# Nanobody variants against a small-conductance mechanosensitive channel

The target was a small-conductance mechanosensitive channel from Alphaproteobacteria.

Target sequence, possibly a single domain: MIIPNGQAWGDVITNYSANPTRRVDFAFSIDYGDDIDKAMEVIRETLMADERVRPEPEIFMAVTAHGESSVDLTARVWVETGDYWAVYFAGLKNVKEAFDKNGISIPYPHRVNIAKKG

Starting nanobody, numbered sequentially along the chain: QVQLQESGGGLVQPGGSLRLSCAASGSISSIIKMGWYRQDPGKGRELVALIYSRGRIYYAGSVKGRFTISRDNAKNTVYLEMSSLKPEDTAVYYCNALILLETLLVESFWGQGTQVTVSS

This is the structural model for those sequences.
Amino acid sequence: MIIPNGQAWGDVITNYSANPTRRVDFAFSIDYGDDIDKAMEVIRETLMADERVRPEPEIFMAVTAHGESSVDLTARVWVETGDYWAVYFAGLKNVKEAFDKNGISIPYPHRVNIAKKG
Amino acid sequence: QVQLQESGGGLVQPGGSLRLSCAASGSISSIIKMGWYRQDPGKGRELVALIYSRGRIYYAGSVKGRFTISRDNAKNTVYLEMSSLKPEDTAVYYCNALILLETLLVESFWGQGTQVTVSS
């Protein structure tokens, strides 16, 4: 049986499909100059606006790392298993849009010369 | 600015009923979801019930079958009909709303809370 790439990401091989609910893990990075509490609030409000996200258990959020130029944030929400990928991709898009509307900057990747010859 | 105004709390005997209401006012483009949380002193807030803009409703297991949430979209108001009340339902009940503002920002707002006391 060939499993679509979306279905193979994080649940099928380990028998995740037997569970009625599943955790969706998000990772976001923001610039050091941004208000961390505001960014976390924006993520919380954005993700919890999706009615496919279960209101319980409550969203888990934490600062997980400090990078050279960024602060890394994690958010964990629960969904019905069949909604996993829809919520994952919607969450990525919606948080990006919400960051833009709230003036929260996403760090640029470190430059390693643009490909091609100089 | 957005304000949430709760009303309807009070003292009732076990088995009694109360109806809470919460009206949202201010610069609101739309309400994404509205509902109720409750809190005992020294504890975190517990979700009680939510209603989403498209009509989906969630109830906490401890109140399912006893509480009914509803809304009046014309008044931006949510109601919680609480029946078969038990002493463990005693708490401060807070209205919460997730709102799309006229500025197109999404923000969460809380009411001041209303006390519900179910005395044995």
């Amino acid at each position: 049986m060939i499993i679509p790439n979306g279905q193979a990401w994080g649940d099928v091989i380990t028998n995740y499909s037997a569970n009625p609910t599943r955790r969706v893990d998000f990772a976001f990075s923001i610039d050091y100059g941004d208000d961390i509490d505001k960014a976390m609030e924006v993520i919380r409000e954005t993700l919890m606006a999706d009615e496919r996200v279960r209101p319980e258990p409550e969203i888990f959020m934490a600062v997980t790392a400090h990078g050279e130029s960024s602060v890394d944030l994690t958010a964990r929400v629960w969904v019905e298993t069949g909604d996993y990928w829809a919520v994952y991709f919607a969450g990525l898009k919606n948080v990006k849009e919400a960051f833009d509307k709230n003036g929260i900057s996403i760090p640029y990747p470190h430059r390693v010369n643009i490909a091609k010859k100089g | 600015q957005v304000q949430l105004q709760e009303s309807g709390g009070g003292l009732v005997q076990p088995g009694g009923s109360l109806r809470l209401s919460c009206a949202a006012s201010g610069s609101i483009s739309s309400i994404i979801k509205m509902g109720w949380y409750r809190q005992d002193p020294g504890k975190g807030r517990e979700l009680v019930a939510l209603i989403y803009s498209r009509g989906r409703i969630y109830y906490a297991g401890s109140v399912k079958g006893r509480f009914t949430i509803s809304r009046d979209n014309a008044k931006n108001t949510v109601y919680l009909e609480m029946s078969s009340l038990k002493p463990e339902d005693t708490a401060v009940y807070y209205c919460n709303a997730l709102i799309l503002l006229e500025t197109l920002l999404v923000e969460s707002f809380w009411g001041q809370g209303t006390q519900v006391t179910v005395s044995s």

All structures and binding outcomes here came from computed models of the complex, and none was measured.

## Round 1: R56Y

R56, in the binder's CDR2 loop, lay against target E51 and hydrogen-bonded to its backbone. The short version for R56Y: likely much worse binding. The variant could not be placed reliably on the target, so its contacts were unknown. A rigid tyrosine may have been unable to copy arginine's reach to the backbone.

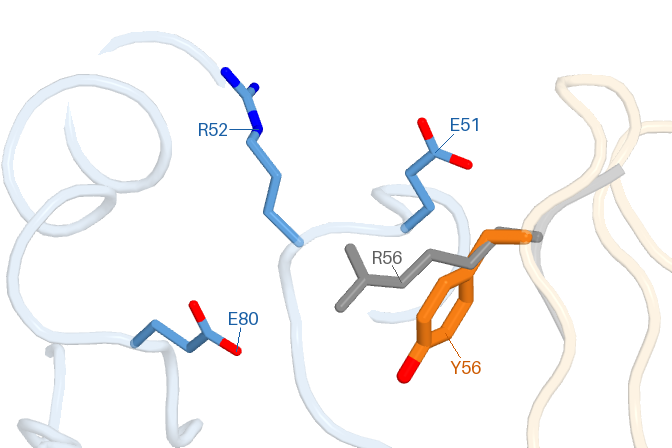
R56Y near target E51, R52 and E80, with the old side chain in gray, the new one in orange and target residues in blue. The close-ups each come from a single predicted structure, whose polar contacts are dashed; the description keeps to bonds found in a majority of the models.

## Round 2: L50F

The binder's L50, also in CDR2, rested on P55 in a target loop. Introduced into the running best, still the starting design, L50F produced a large predicted loss in binding. No dependable pose emerged. Phenylalanine is hydrophobic too, so its size or shape was the likelier problem.

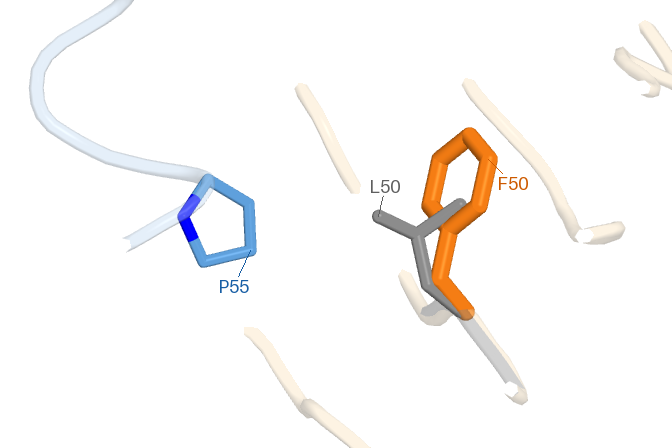
L50F beside target P55, with the variant laid onto the earlier pose.

## Round 3: Y52V

Y52 in CDR2 packed against target E51. By the model's reckoning, the Y52V variant was a weaker binder than the running best. Its placement was uncertain, but a short valine probably could not cover the surface that the ring had.

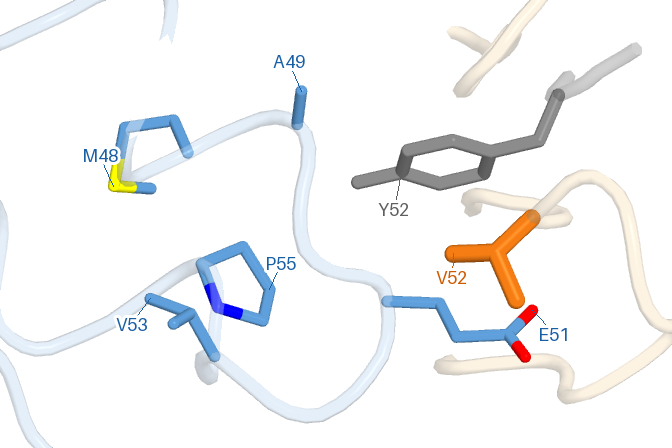
Y52V among target M48, A49, E51, V53 and P55.

## Round 4: S108L

S108, in the binder's CDR3 loop, used its backbone to hydrogen-bond to E45 on a target helix. The short version for S108L: likely far weaker binding. The model found no convincing arrangement for the pair. Leucine has the same backbone, but its bulk may have kept that backbone from approaching E45.

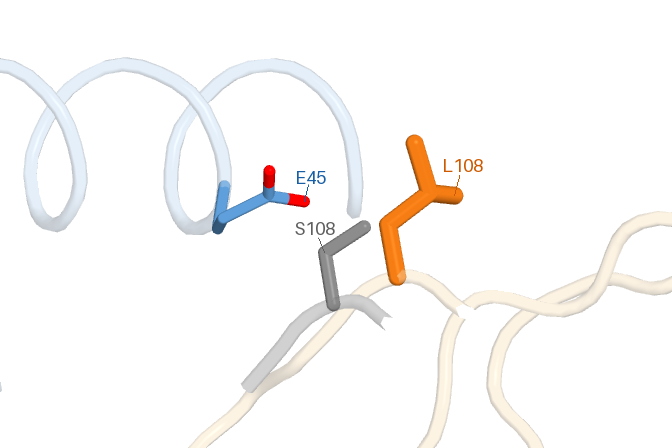
S108L next to target E45.

## Round 5: Y58K+V106P

Y58 in CDR2 lay against target P55 and E56 and hydrogen-bonded to the latter, while V106 in CDR3 only grazed target E45. Together, Y58K+V106P produced a large loss in computed binding relative to the running best. There was no trustworthy pose to inspect. Losing the ring, constraining CDR3 with proline, or both could have been responsible.

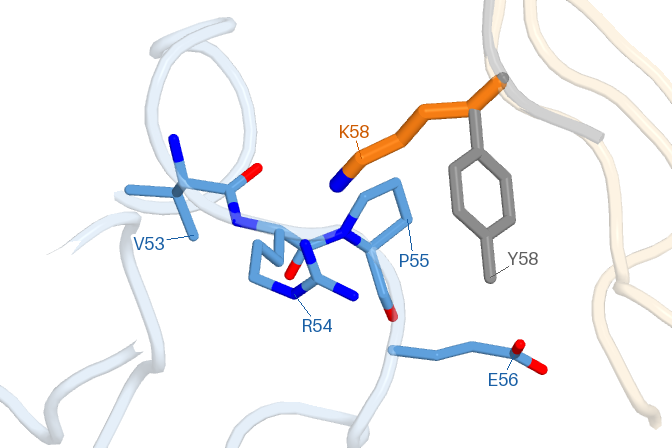
Y58K overlaid on the earlier pose, near target V53, R54, P55 and E56.

## Round 6: R54S

The binder's R54, in CDR2, made only marginal contact with target E51. By the model's reckoning, the R54S variant was a far stronger binder, and it became the running best. The serine hydrogen-bonded to E51. Arginine looks like the natural partner for glutamate, but here a short hydroxyl side chain apparently fitted the geometry better than a long, charged one.

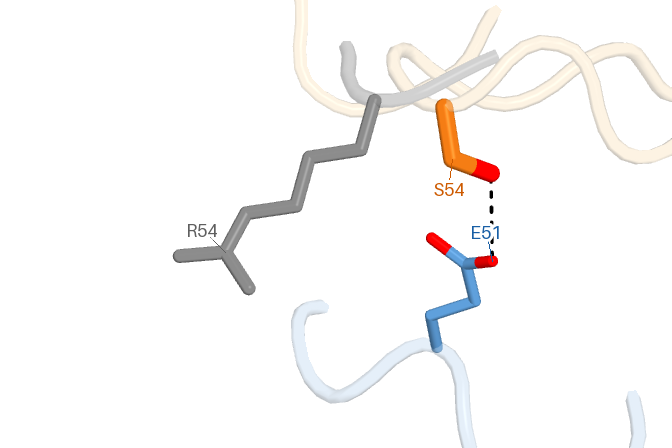
R54S beside target E51.

## Round 7: S54H+L98Y

The binder's new S54 held a hydrogen bond to target E51, and L98 in CDR3 sat against target E45 and A49. The short version for S54H+L98Y: likely worse binding than the running best. Tyrosine kept the leucine's contacts and added target M48, but histidine hardly reached E51. The lost hydrogen bond was a plausible cause, though neither mutation was tried alone.

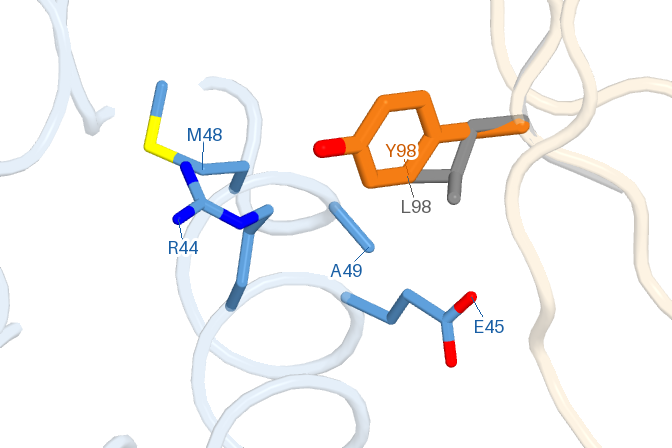
L98Y against target R44, E45, M48 and A49.

## Round 8: Y58I

The binder's Y58 covered target P55 and E56, with a hydrogen bond to E56. Introduced into the running best, Y58I produced a steep drop in predicted binding. Isoleucine still packed against P55 but lost both interactions with E56, suggesting that a hydrophobic contact with the proline was not enough.

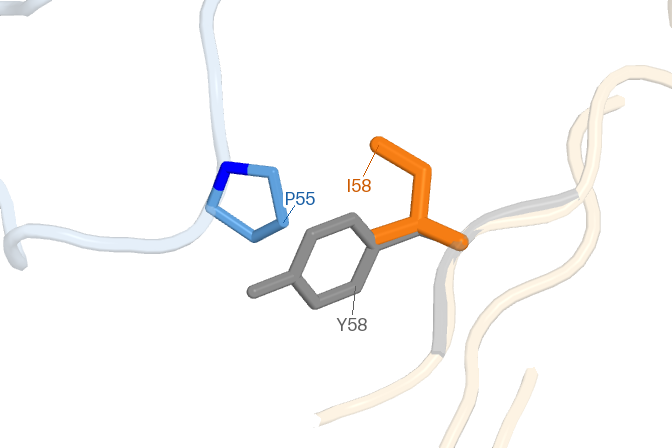
Y58I beside target P55, with the old binder laid onto the new pose.

## Round 9: Y58Q+E107L

This pair replaced the binder's Y58, the partner of target P55 and E56, and CDR3's E107, which just brushed target E45. By the model's reckoning, Y58Q+E107L bound far more weakly than the running best. The complex could not be modelled with confidence. Glutamine can form hydrogen bonds but may have lacked the ring's packing surface, and E107L could also have contributed.

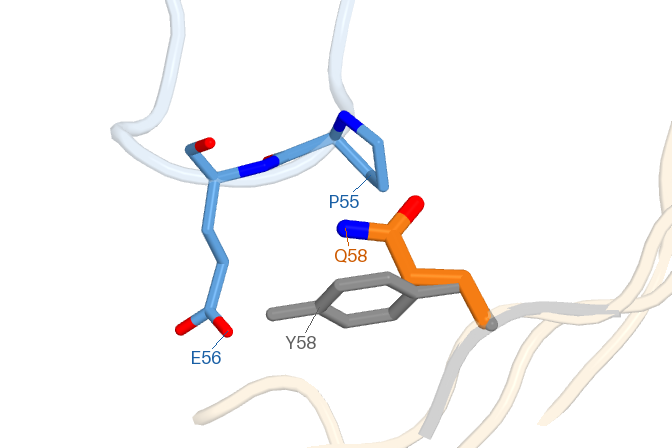
Y58Q superimposed on the earlier pose, near target P55 and E56.

## Round 10: S54K+Y58D

The binder's S54 and Y58 each hydrogen-bonded to a target glutamate, E51 and E56 respectively. The short version for S54K+Y58D: likely much poorer binding. No reliable pose came out of it. Both bonds were at risk, and aspartate would presumably have brought a negative charge close to E56.

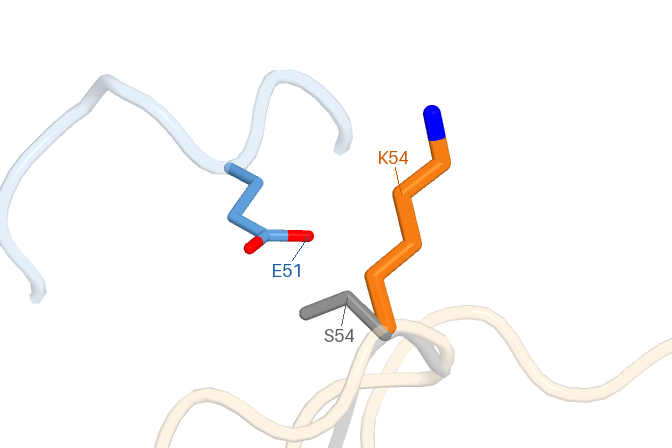
S54K laid onto the earlier pose, beside target E51.

## Round 11: R56G+V106I

In the running best, R56 packed against target E51 and bonded to its backbone, while V106 now leaned on target E45. Introducing R56G+V106I produced a large loss in modelled binding and left the pose uncertain. Glycine removed the arginine side chain and may have loosened CDR2, although the larger isoleucine could not be ruled out as a cause.

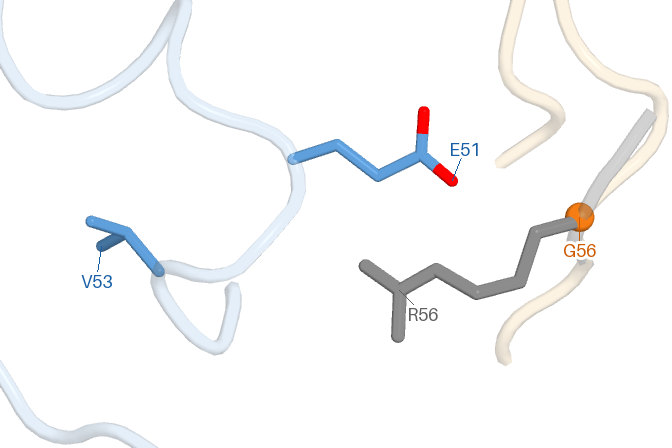
R56G overlaid on the earlier pose, near target E51 and V53.

## Round 12: V106P

Here the binder's V106, resting on target E45, was changed alone. By the model's reckoning, the V106P variant was a far weaker binder than the running best. Proline scarcely met E45, and the backbone hydrogen bond from binder S108 to E45 disappeared too. Proline's restricted backbone probably reshaped this stretch of CDR3, disturbing a contact two residues away.

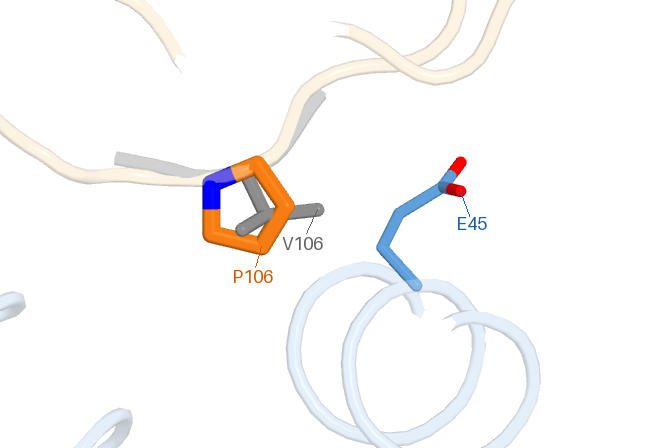
V106P next to target E45.

## Round 13: K33L+Y52E

K33, in the binder's CDR1 loop, hydrogen-bonded to the backbone of target M48, and binder Y52 lay against target E51. The short version for K33L+Y52E: likely far worse binding. The model gave no credible placement. Trading a ring for a negative charge beside E51 was a reasonable suspect, but the two effects were not separated.

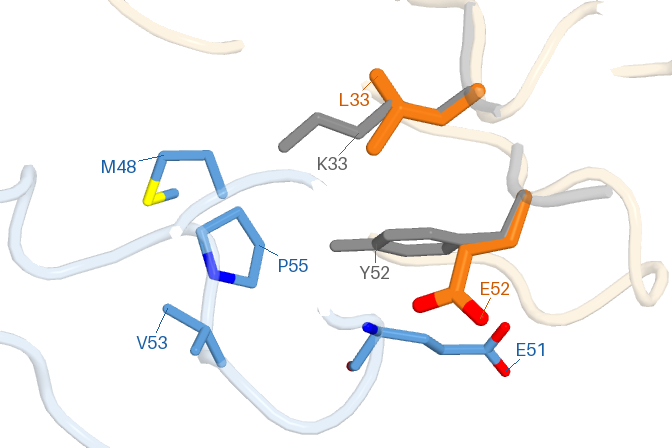
K33L+Y52E laid onto the earlier pose, with target M48, E51, V53 and P55.

## Round 14: K33Y+L104G

The binder's K33 bonded to the backbone of target M48, while L104 in CDR3 only skimmed target K101. Introduced into the running best, K33Y+L104G produced a predicted gain in binding, and both mutations were carried forward with R54S. Tyrosine packed against M48 in place of the hydrogen bond, and glycine remained at the fringe of K101. Aromatic rings pair well with methionine, which could explain the gain, but a more flexible CDR3 might also have helped.

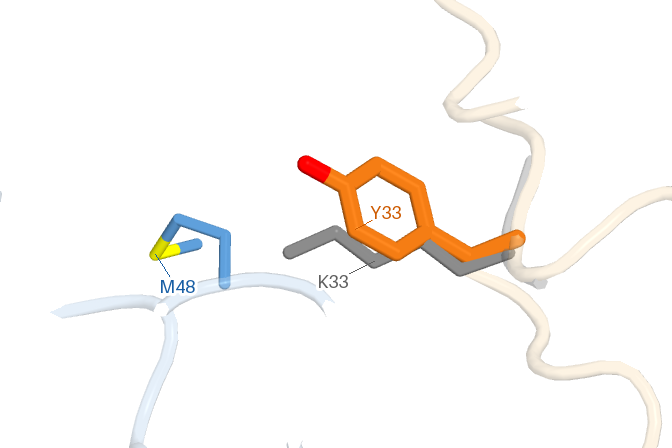
K33Y beside target M48.

## Round 15: E107R

The binder's E107 made only glancing contact with target E45, another acidic residue. By the model's reckoning, the E107R variant was a stronger binder, and it took over as the running best. Arginine formed a salt bridge with E45 and a hydrogen bond to target N102. It also came near the positive charge of target K38, a cost that the new interactions seemed to outweigh.

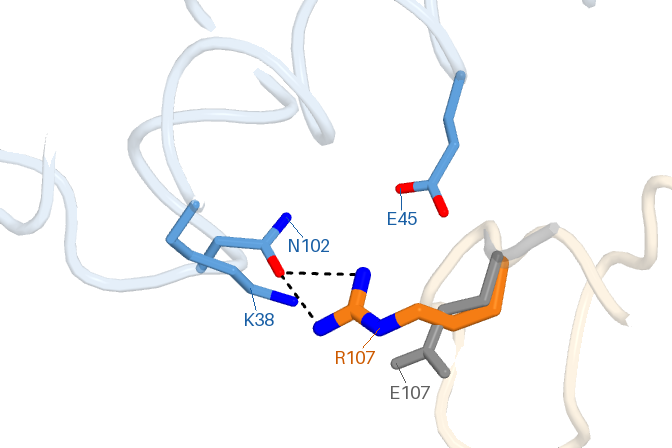
E107R among target K38, E45 and N102.

## Round 16: Y33F+Y58H

Binder Y33 sat on target M48. Binder Y58 by now packed against the target's R54 and P55, without its earlier bond to E56. The short version for Y33F+Y58H: likely no change in binding, so the running best stayed. Phenylalanine kept the M48 contact, while histidine lay on P55 and hydrogen-bonded to E56. Both positions appeared to accept another ring, unless opposing effects cancelled.

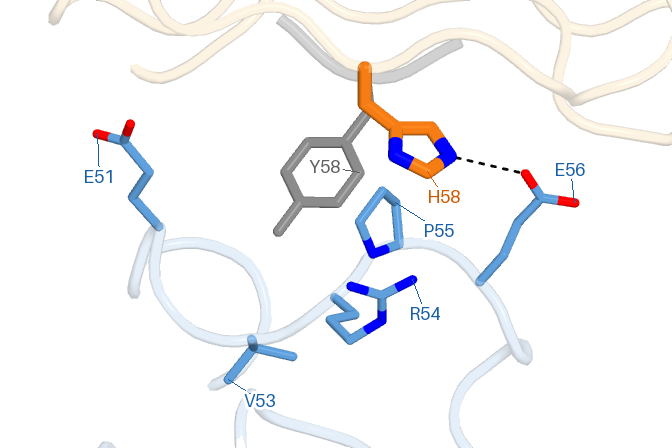
Y58H with target E51, V53, R54, P55 and E56.

## Round 17: Y33L+V106T

The binder's Y33 and V106 packed against target M48 and E45, respectively. Introduced into the running best, Y33L+V106T produced no net change in predicted binding and was not kept. Both new side chains made only faint contact with those partners. The contacts did not explain why binding was expected to hold up.

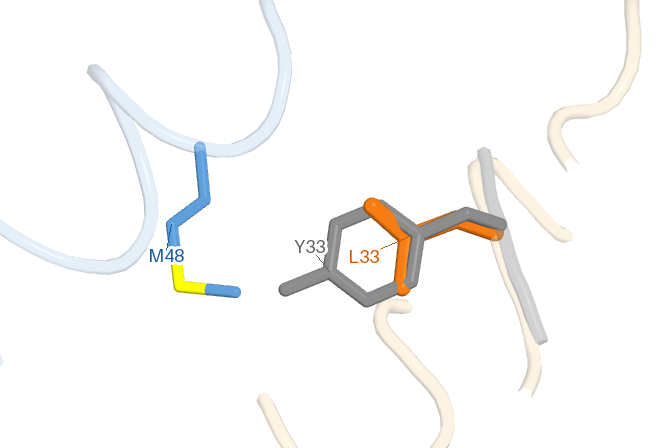
Y33L near target M48.

## Round 18: L105I

L105 in CDR3 lay against K101 on a target helix. By the model's reckoning, the L105I variant was about as good a binder as the running best, which was retained. Isoleucine only grazed target K101 and N102, but the backbone of binder G104 gained a hydrogen bond to K101. That bond may have offset the lost packing.

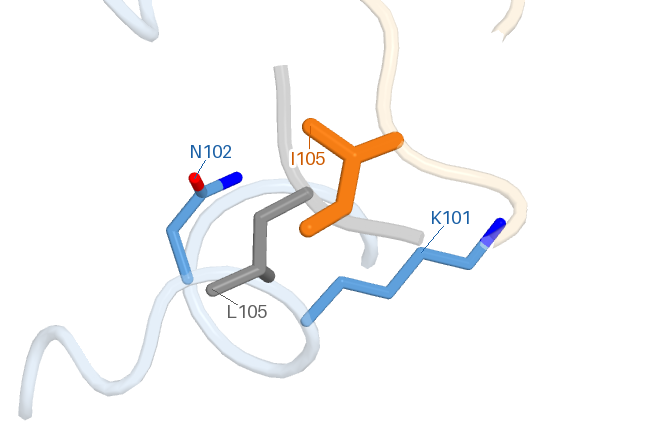
L105I beside target K101 and N102.

## Round 19: L105K

The same binder leucine, packed against target K101, was changed to lysine. The short version for L105K: likely worse binding. Lysine made little contact with target K101 and N102, and no compensating bond appeared. Lost packing probably mattered, perhaps along with placing a positive charge near K101.

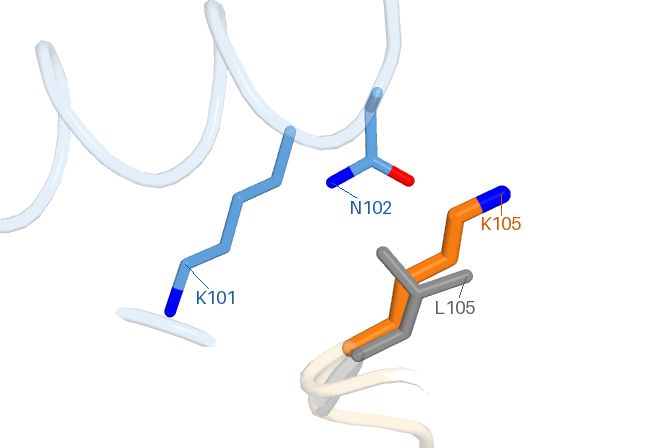
L105K near target K101 and N102.

## The best design: K33Y+R54S+L104G+E107R

The variant from round 15 ranked highest overall. It was predicted to bind far better than the starting nanobody, and its interface was modelled with confidence.

Its sequence: QVQLQESGGGLVQPGGSLRLSCAASGSISSIIYMGWYRQDPGKGRELVALIYSSGRIYYAGSVKGRFTISRDNAKNTVYLEMSSLKPEDTAVYYCNALILLETGLVRSFWGQGTQVTVSS

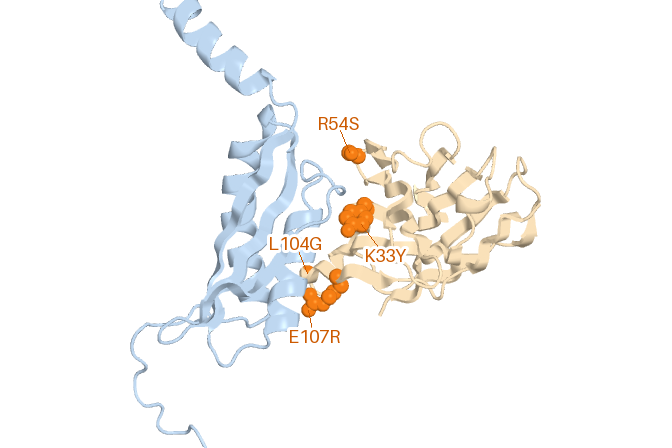
The whole final complex, with the target in pale blue, the binder in pale orange and side chains that differ from the start as orange spheres.

## What this target wants from a binder

Along the target loop from E51 to E56, the predictions favored a closely fitted CDR2. A small hydrogen-bonding serine at binder position 54 gave the largest gain, joining Y52 and R56 around target E51. Binder L50 and framework L47 supplied hydrophobic packing against target P55. Position 58 did best with a ring capable of hydrogen bonding: tyrosine or, in a double mutant, histidine.

On the target's helices, binder I32, Y33 and L98 covered M48 and A49, while V106, R107 and S108 gathered around target E45. The predictions favored arginine over glutamate at 107 and an aliphatic side chain at 105, beside target K101. Tyrosine at 33 and glycine at 104 were favored as a pair, and later double mutants suggested that phenylalanine or leucine could also serve at 33.

The single mutations argued against proline at binder position 106, lysine at 105, extra bulk at 50 or 108, tyrosine at 56, and branched aliphatic replacements for the rings at 52 and 58. Acidic residues at 52 and 58, facing the target's glutamates, also looked unfavorable, though that evidence came only from double mutants with uncertain poses.